# A minibinder against a SiaC family domain

A tryptophan, with its broad, flat indole ring, marks the largely helical binding site examined here. The target is a SiaC family regulatory phosphoprotein domain-containing protein from Crocinitomicaceae, possibly a single domain of it, and the binder has 63 residues. All structures and binding outcomes below are computed predictions, untested by experiment.

Target sequence: MQRLKIDPTASSFFVDLNADTGIFNFQGESRPENAPSFFEPIIAWLITYRNTIEKDKDSHHLKVIFKLDYFNSTSTKYIVDIAKLLKSIDDLPNVNLATEWFYKSIDEDIRDSGNELIDWTGLKIKLIPYD

Starting binder: MTAAEKFLRKIERLFSGLTAAETMRIYLSLEKEHGLFIGDGDPEYYEELYKLLKEEVEKFKAQ

The predicted pose of the binder on its target:
Amino acid sequence: MQRLKIDPTASSFFVDLNADTGIFNFQGESRPENAPSFFEPIIAWLITYRNTIEKDKDSHHLKVIFKLDYFNSTSTKYIVDIAKLLKSIDDLPNVNLATEWFYKSIDEDIRDSGNELIDWTGLKIKLIPYD
Amino acid sequence: MTAAEKFLRKIERLFSGLTAAETMRIYLSLEKEHGLFIGDGDPEYYEELYKLLKEEVEKFKAQ
Repeated sequence: MQRLKIDPTASSFFVDLNADTGIFNFQGESRPENAPSFFEPIIAWLITYRNTIEKDKDSHHLKVIFKLDYFNSTSTKYIVDIAKLLKSIDDLPNVNLATEWFYKSIDEDIRDSGNELIDWTGLKIKLIPYD
Repeated sequence: MTAAEKFLRKIERLFSGLTAAETMRIYLSLEKEHGLFIGDGDPEYYEELYKLLKEEVEKFKAQ
């Protein structure tokens, strides 16, 4: 499956979805002018990935990294959708997906957002403070 | 402007003043009640979802 890589801008995340390494990366800031145009390709990629590995009997070990500085309310909707897709991927019998949610230690809101994802989705998330 | 784009503009105004965590909790709790609605870009879907979100946000802001 072809790697999806999106360079960061001042208003949108760096995204790197690599099926060959099993490493999915989301970093930076998100307030895109057209949130559907930015996020829908990411959602579509993850759906296609889930369908591909669902038919595969091999074991898949995935690592997802969130290091988000800021995201607005429309981005929040899509981040929730992404997290639920990741949970549905981890629910597949031959998949082990681990998520790391990085937050600046002073940013209680980003930390608390990670806690909401844990509480409501059951996605296996490790909250990692940094300075 | 698409129905999705109109909806996203309305919710941006609706969630004004809430933290990212509060916004996320409201989305997650309502999505748990109503499930994922895959493949629906229907204007009627967005109108119903907006009504549900508005009710929860207004309850939250009234505290």

The starting binder lays helix 2 across the target's Phe71, Thr76, Val80, Leu117 and Trp120, with helix 1 alongside. Each round makes swaps in the parent, the best design so far, which stays unchanged unless a variant beats it. Swapped residues always belong to the binder, and their contact partners to the target.

## Helix 2 and its footing

Round 1 changes Glu5 to Asp, Ala20 to Gly and Thr23 to Val. Glu5 hydrogen-bonds to Asn34, Ala20 rests on Phe71 with its backbone bonded to Asp109, and Thr23 meets Ser73 and Thr76. Introduced into this binder, the swaps are predicted to be about neutral. Asp5 loses Asn34 and Gly20 loses Phe71, but the backbone bond survives and the similarly shaped Val23 keeps threonine's partners. The lost contacts may be dispensable, or offset by small gains elsewhere.

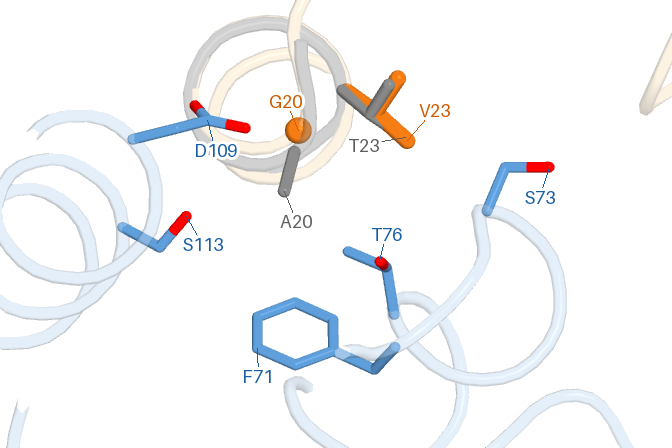
Ala20 to Gly and Thr23 to Val near target Phe71, Thr76 and Asp109, with old side chains gray, new ones orange and target residues blue. Throughout, dashed lines are the polar contacts of just the one model drawn; only those that persist from model to model count as bonds in the text.

Round 2 changes Glu5 to Arg, Phe15 to Tyr and Ala20 to Pro; the old residues touch Asn34, Ser73, and Phe71 and Asp109, respectively. The binder is now expected to bind far less readily, and no reliable complex emerges. Proline is one suspect, since it has no backbone NH to offer Asp109.

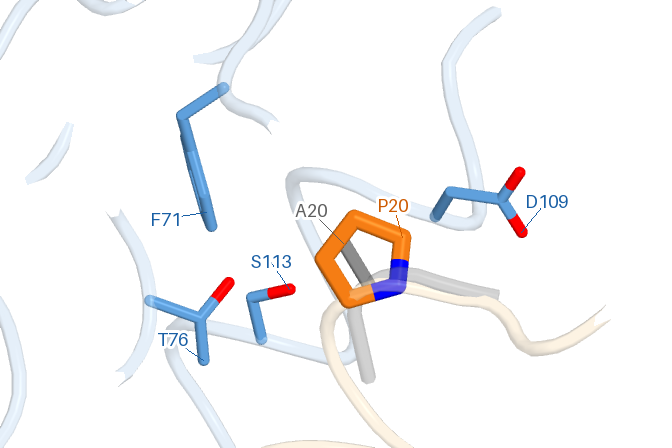
Ala20 to Pro beside target Phe71 and Asp109.

Round 3 changes Tyr27 to Asp and Leu28 to Ala. Tyr27 lies on Thr76 and Lys77, while Leu28 spans Val80, Glu116, Leu117 and Trp120. The pair impairs predicted binding. Asp27 forms a salt bridge with Lys77 and touches Trp120, but leaves Thr76, and Ala28 retains only Trp120. The charge pair apparently cannot repay the lost nonpolar packing.

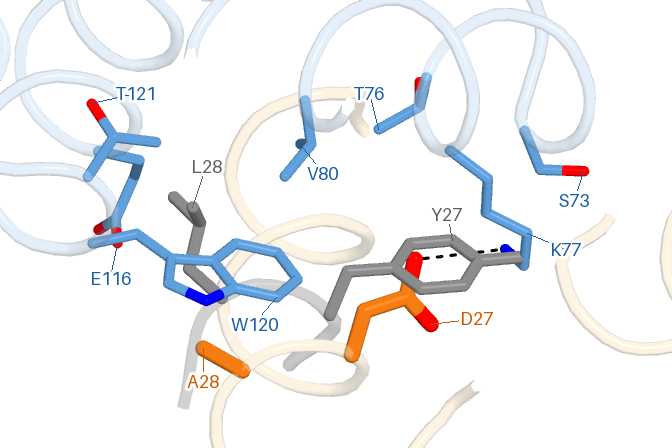
Tyr27 to Asp and Leu28 to Ala among target Lys77, Val80 and Trp120.

Round 4 changes Ala20, by Phe71 and Asp109, to Val, and Met24 to Phe. Met24 nestles among Phe71, Thr76, Ser113, Glu116 and Leu117. The variant's predicted affinity decreases. Val20 adds packing on Asp109 and Phe24 reaches further, to Ile79, Val80 and Trp101, yet the binder's Thr23 loses its partners. A rigid ring may fit here only by displacing the helix.

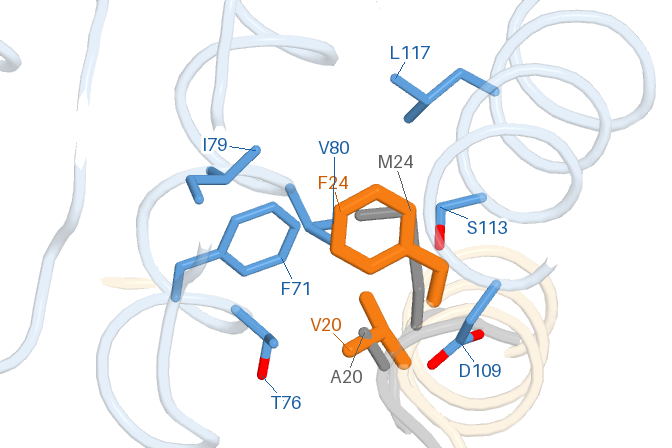
Met24 to Phe and Ala20 to Val near target Phe71, Ile79 and Leu117.

## Helix 1 and neighbouring contacts

Round 5 changes Glu12 to Asp and Leu36 to Met. Glu12 grazes Asn72, Ser73 and Thr74, and Leu36, in a loop, has no lasting partner. Predicted binding is on par with the parent's. Asp12 hydrogen-bonds to Ser73 and Met36 touches Lys77, but such peripheral contacts probably add little.

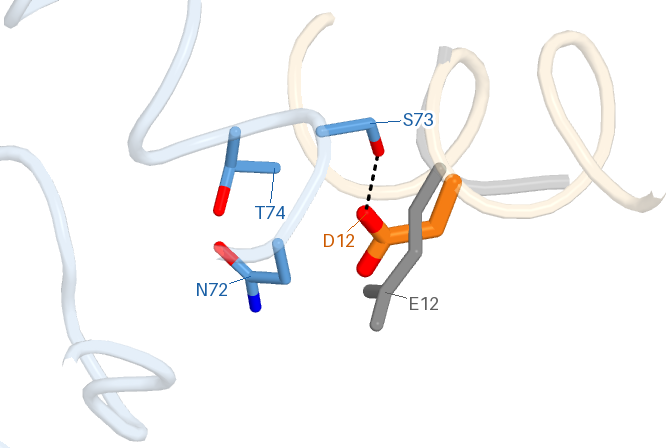
Glu12 to Asp beside target Asn72, Ser73 and Thr74.

Round 6 changes the lightly engaged Glu12 to Gln, and Tyr27, on Thr76 and Lys77, to Gln. For predicted binding, this is strongly detrimental. Gln12 remains marginal. Gln27 bonds to the backbone of Lys77 but gives up Thr76, and the binder's Leu28 slips off Leu117. A thin polar chain seems a poor substitute for the aromatic ring.

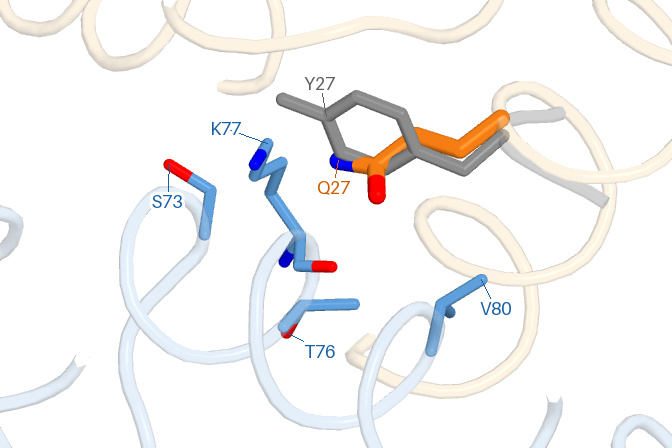
Tyr27 to Gln near target Thr76, Lys77 and Val80.

Round 7 changes Glu5, the partner of Asn34, to Ile, and Met24, between Phe71 and Leu117, to Gln. Together they are a large setback for predicted binding. The binder docks differently: Gln24 has no stable contact, and Ile5 takes over much of helix 2's surface, including Val80, Leu117 and Trp120. That patch appears to prefer a hydrocarbon to an amide.

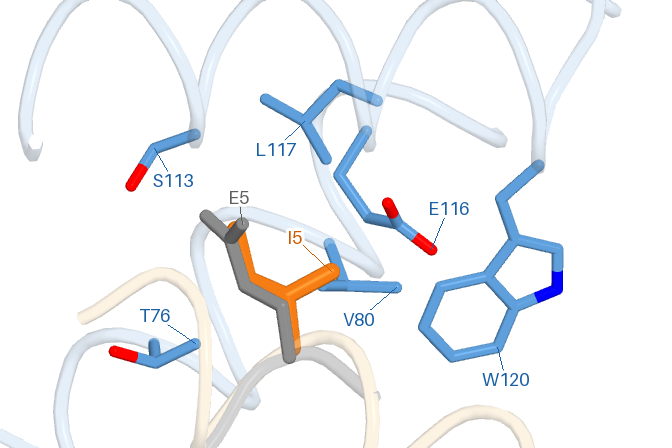
Glu5 to Ile by target Val80, Leu117 and Trp120, with the old binder laid onto the new pose.

Round 8 changes Leu8 to Tyr, Ala20 to Phe and Arg25 to Asn. Leu8 touches Pro36, Thr74 and Tyr78, Ala20 touches Phe71 and Asp109, and Arg25 lies against Trp120 while salt-bridging Glu116. The modelled binder now binds less readily. Tyr8 adds a hydrogen bond to Tyr78 and Phe20 extends to Tyr70 and Ile110. Asn25 still bonds to Glu116 but lacks the charge and no longer reaches Trp120, which may outweigh those gains.

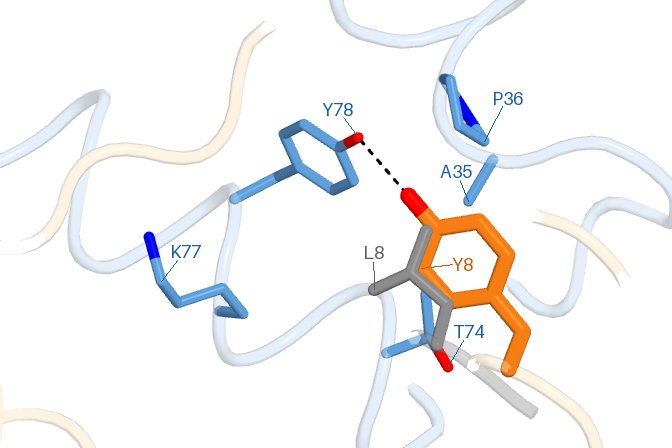
Leu8 to Tyr among target Pro36, Thr74 and Tyr78.

## The middle of helix 2

Round 9 changes Met24 to Trp and Leu28 to Phe, enlarging neighbours that share Glu116 and Leu117. This severely impairs predicted binding, leaving no credible pose. The rings probably overfill a space suited to aliphatic chains.

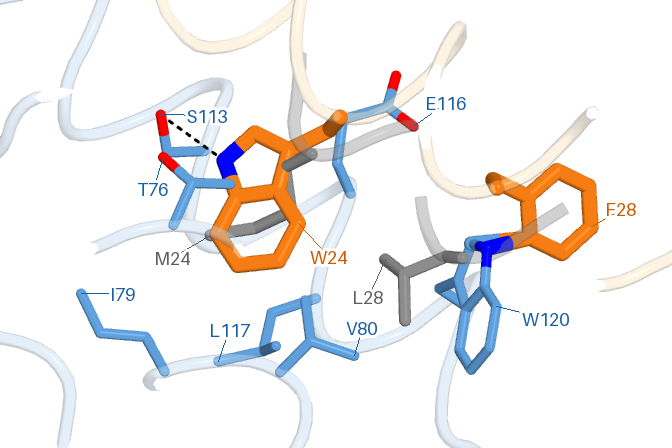
Met24 to Trp and Leu28 to Phe by target Val80, Leu117 and Trp120.

Round 10 changes Thr19, a loop residue brushing Asp109, to Asn, and Met24, on Phe71 and Leu117, to Phe. Predicted affinity falls steeply, and the binder cannot be placed with confidence. Phe24 is common to this loss and round 4, which casts suspicion on it, although Asn19 may contribute by disturbing the start of helix 2.

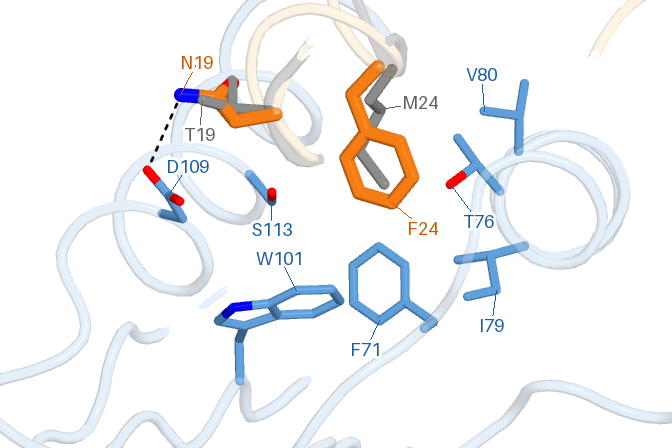
Met24 to Phe and Thr19 to Asn near target Phe71, Trp101 and Asp109.

Round 11 changes Glu12, near Ser73, to Arg, and Tyr27, on Thr76 and Lys77, to Arg. Predicted binding is much weaker than the parent's, with no dependable arrangement. Arg27 would remove the ring and bring positive charge near Lys77, either of which could be costly.

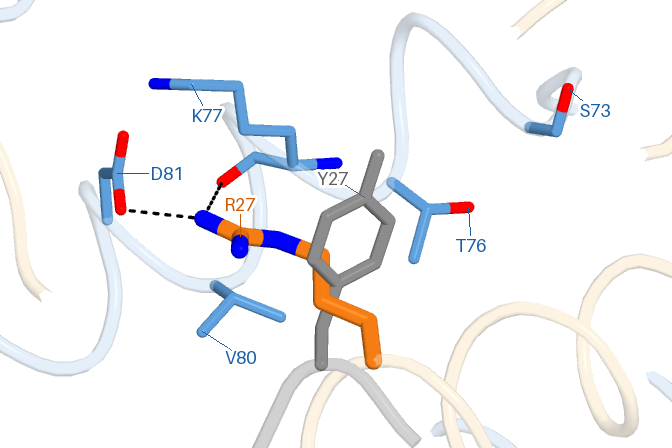
Tyr27 to Arg near target Thr76, Lys77 and Asp81.

## The flanks of the site

Round 12 changes Glu5 to Phe, Glu31 to Ser and Lys32 to Asn. Glu5 bonds to Asn34, Glu31 sits near the like-charged Asp81, and Lys32 leans on Trp120. As far as predicted binding goes, the set is beneficial, and it becomes the parent. Phe5 rests on Asn34, Ser31 and Asn32 both hydrogen-bond to Lys84, and Asn32 also bonds to the backbone of Trp120. Relieved repulsion and new polar bonds are a likely explanation, though no single swap can be credited.

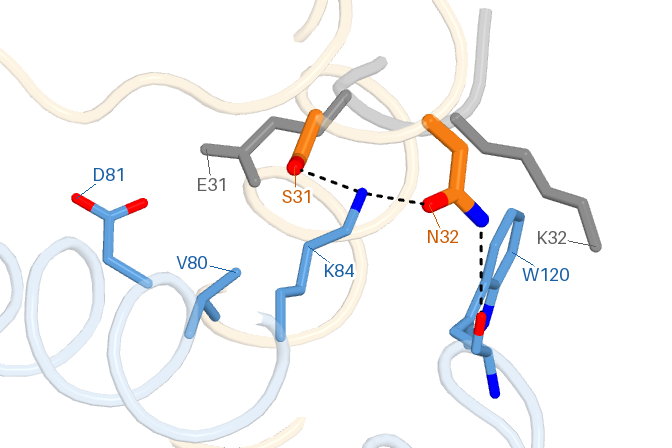
Glu31 to Ser and Lys32 to Asn near target Asp81, Lys84 and Trp120.

Round 13 changes Phe15, on Ser73, to Tyr, and Leu28, amid Val80, Leu117 and Trp120, to Arg. The swaps are a major setback in the prediction, which finds no convincing complex. Burying a charge in that nonpolar patch should be expensive, but Tyr15 also featured in round 2's collapse and may share the blame.

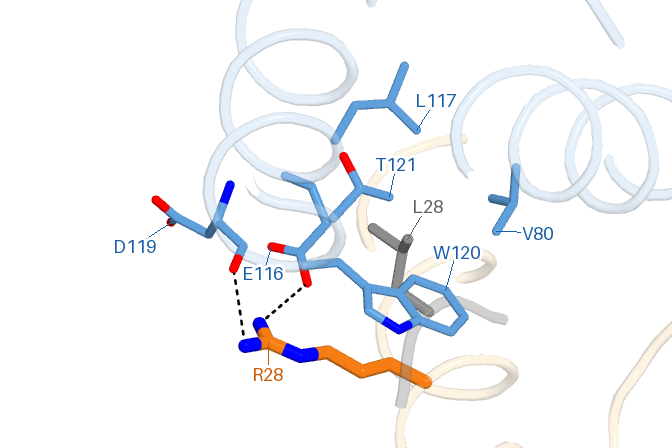
Leu28 to Arg among target Val80, Leu117 and Trp120.

Round 14 changes Leu8 to Phe and Ala20 to Gln. In this parent Leu8 touches only Pro36, while Ala20 retains Phe71 and Asp109. The binder is now predicted to bind more readily, and both swaps are carried forward. Phe8 spreads over Pro36, Thr74, Lys77 and Tyr78. Gln20 keeps the Asp109 bond, reaches Tyr70 and hydrogen-bonds to the backbone of Phe71. These gains seem to outweigh the losses, which include the salt bridge from the binder's Arg25 to Glu116.

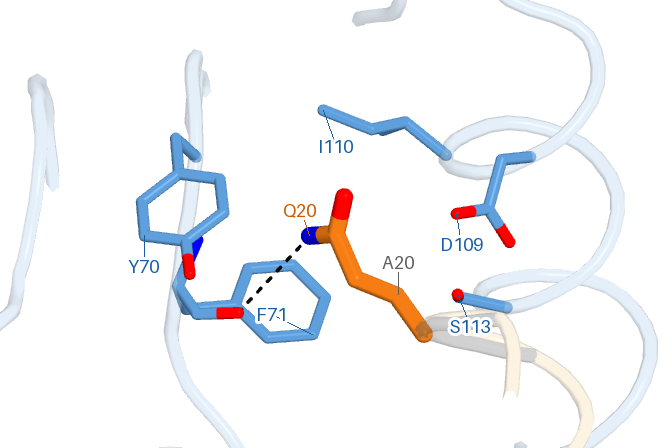
Ala20 to Gln beside target Tyr70, Phe71 and Asp109.

Round 15 changes Gln20 to Lys, Thr23 to Tyr and Arg25 to Gly. Gln20 engages Tyr70, Phe71 and Asp109, Thr23 meets Ser73 and Thr76, and Arg25 covers Glu116 and Trp120. The combination badly impairs predicted binding, and no trustworthy pose remains. Tyr23 may crowd a close approach, while Gly25 removes packing and could loosen the helix.

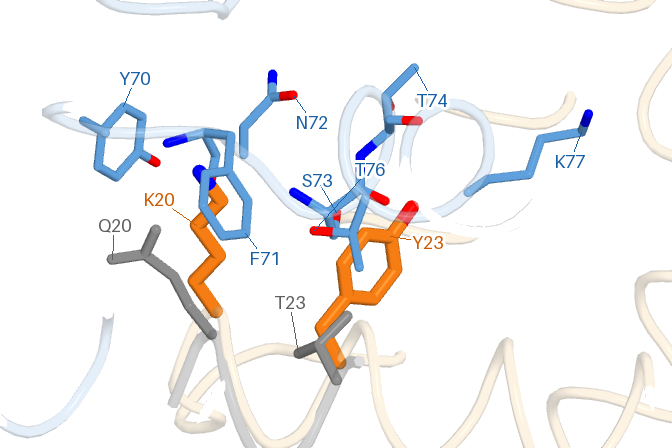
Gln20 to Lys and Thr23 to Tyr near target Phe71, Ser73 and Thr76, with the variant laid onto the earlier design's pose.

Round 16 changes Ala21 to Val, Arg25 to Glu and Ile38 to Gln. Ala21 touches Asp112 and bonds through its backbone to Asp109 and Ser113, Arg25 lies on Glu116 and Trp120, and Ile38 meets Ile43. Predicted affinity drops sharply. Val21 loses the Ser113 bond, Gln38 merely skims Ile47, and Glu25 faces the like charge of Glu116. That repulsion is a plausible contributor, especially as the binder's Met24 also leaves Glu116.

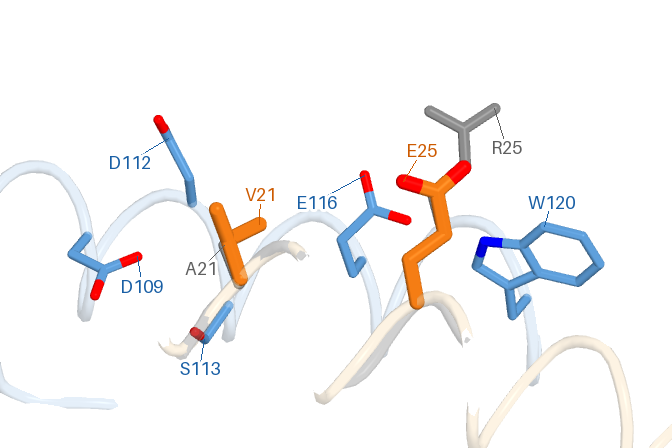
Ala21 to Val and Arg25 to Glu by target Ser113, Glu116 and Trp120.

## The end of helix 2 and the following loop

Round 17 changes Ser29, against Trp120, to Lys, and Ile38, against Ile43, to Ala. Predicted binding roughly matches the parent's, so neither is kept. Lys29 still touches Trp120, while Ala38 only brushes Lys77 and Asp81. The Ile43 contact thus looks expendable, which points to the other swaps as the trouble in round 16.

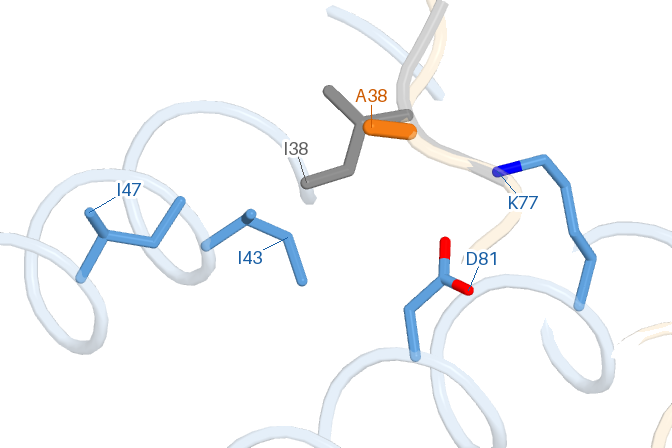
Ile38 to Ala near target Ile43, Lys77 and Asp81.

Round 18 changes Met24 to Thr and Ser31 to Trp. Met24 touches Phe71, Thr76, Glu116 and Leu117, and Ser31 bonds to Lys84. For predicted binding, the pair is detrimental. Thr24 loses Phe71 and Thr76, presumably being too short. Trp31 lies on Val80 and Lys84 without serine's hydrogen bonds, and the binder's loop loses some packing.

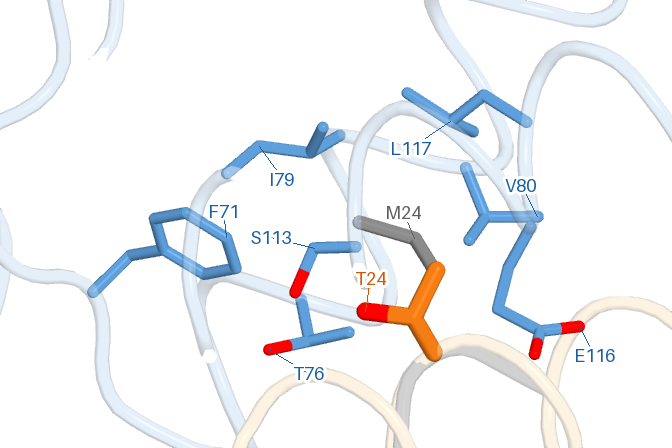
Met24 to Thr among target Phe71, Thr76 and Leu117.

Round 19 changes Glu12 to Gln, Leu28 to Val and Leu36 to Tyr. Glu12 lies loosely by Thr74, Leu28 spans Val80, Glu116, Leu117 and Trp120, and Leu36 now rests on Lys84 and Leu85. The swaps are a setback for predicted binding. Gln12 bonds to Thr74, but Val28 falls short of Glu116 and Leu117, Tyr36 only grazes Asp81, and the binder's Phe37 leaves Lys77. Poorer filling and an unsettled loop could both matter.

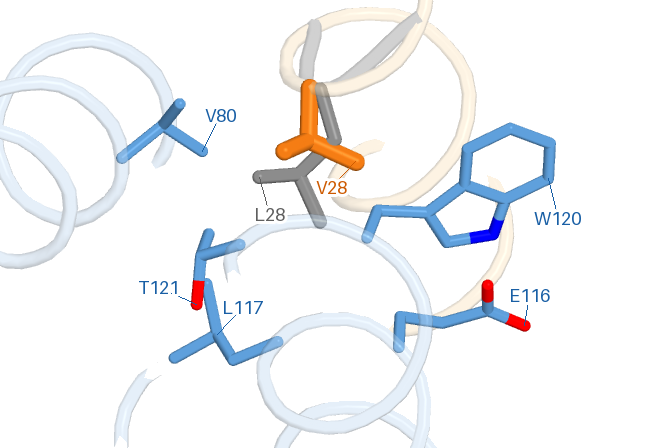
Leu28 to Val among target Val80, Leu117 and Trp120.

## What the target wants

The best design comes from round 14 and carries Glu5 to Phe, Leu8 to Phe, Ala20 to Gln, Glu31 to Ser and Lys32 to Asn. Its interface is confidently modelled, and it is predicted to bind better than the starting design.

Final binder: MTAAFKFFRKIERLFSGLTQAETMRIYLSLSNEHGLFIGDGDPEYYEELYKLLKEEVEKFKAQ

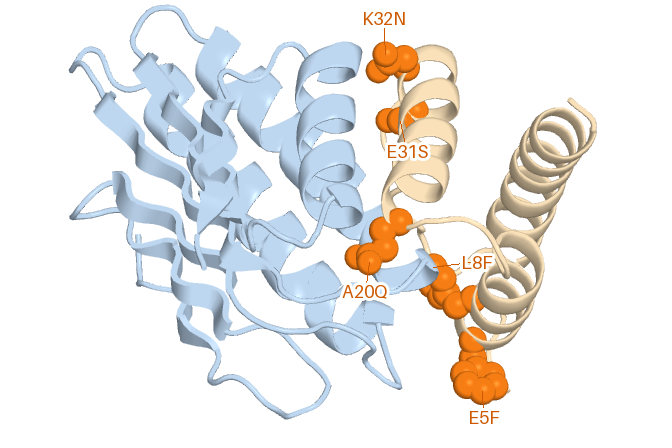
The whole final complex, with the target pale blue, the binder pale orange and side chains that differ from the start as orange spheres.

The predictions favor a core of binder Met24, Tyr27 and Leu28: medium-sized aliphatic chains over the target's Phe71, Val80, Leu117 and Trp120, and an aromatic ring on Thr76 and Lys77. Every variant altering this core fares worse, though always with other swaps present.

Around it, they favor binder Phe8 against target Pro36 and Tyr78, and Phe15 by Ser73. Helix 2 does best with Gln20 and Ala21 bonding through their backbones to target Asp109, a compact residue at 23, and Arg25 over Glu116 and Trp120. Small, neutral polar residues at 31 and 32 suit the target's Lys84, while binder positions 29 and 38 appear more forgiving.

The predictions argue against shrinking the core, forcing rings into positions 24 and 28, or making any core position more polar. They also discourage proline at 20, tyrosine at 15, and acidic side chains facing the target's Asp81 or Glu116. Extra contacts at the edges seldom appear to make up for a poorer fit at the centre.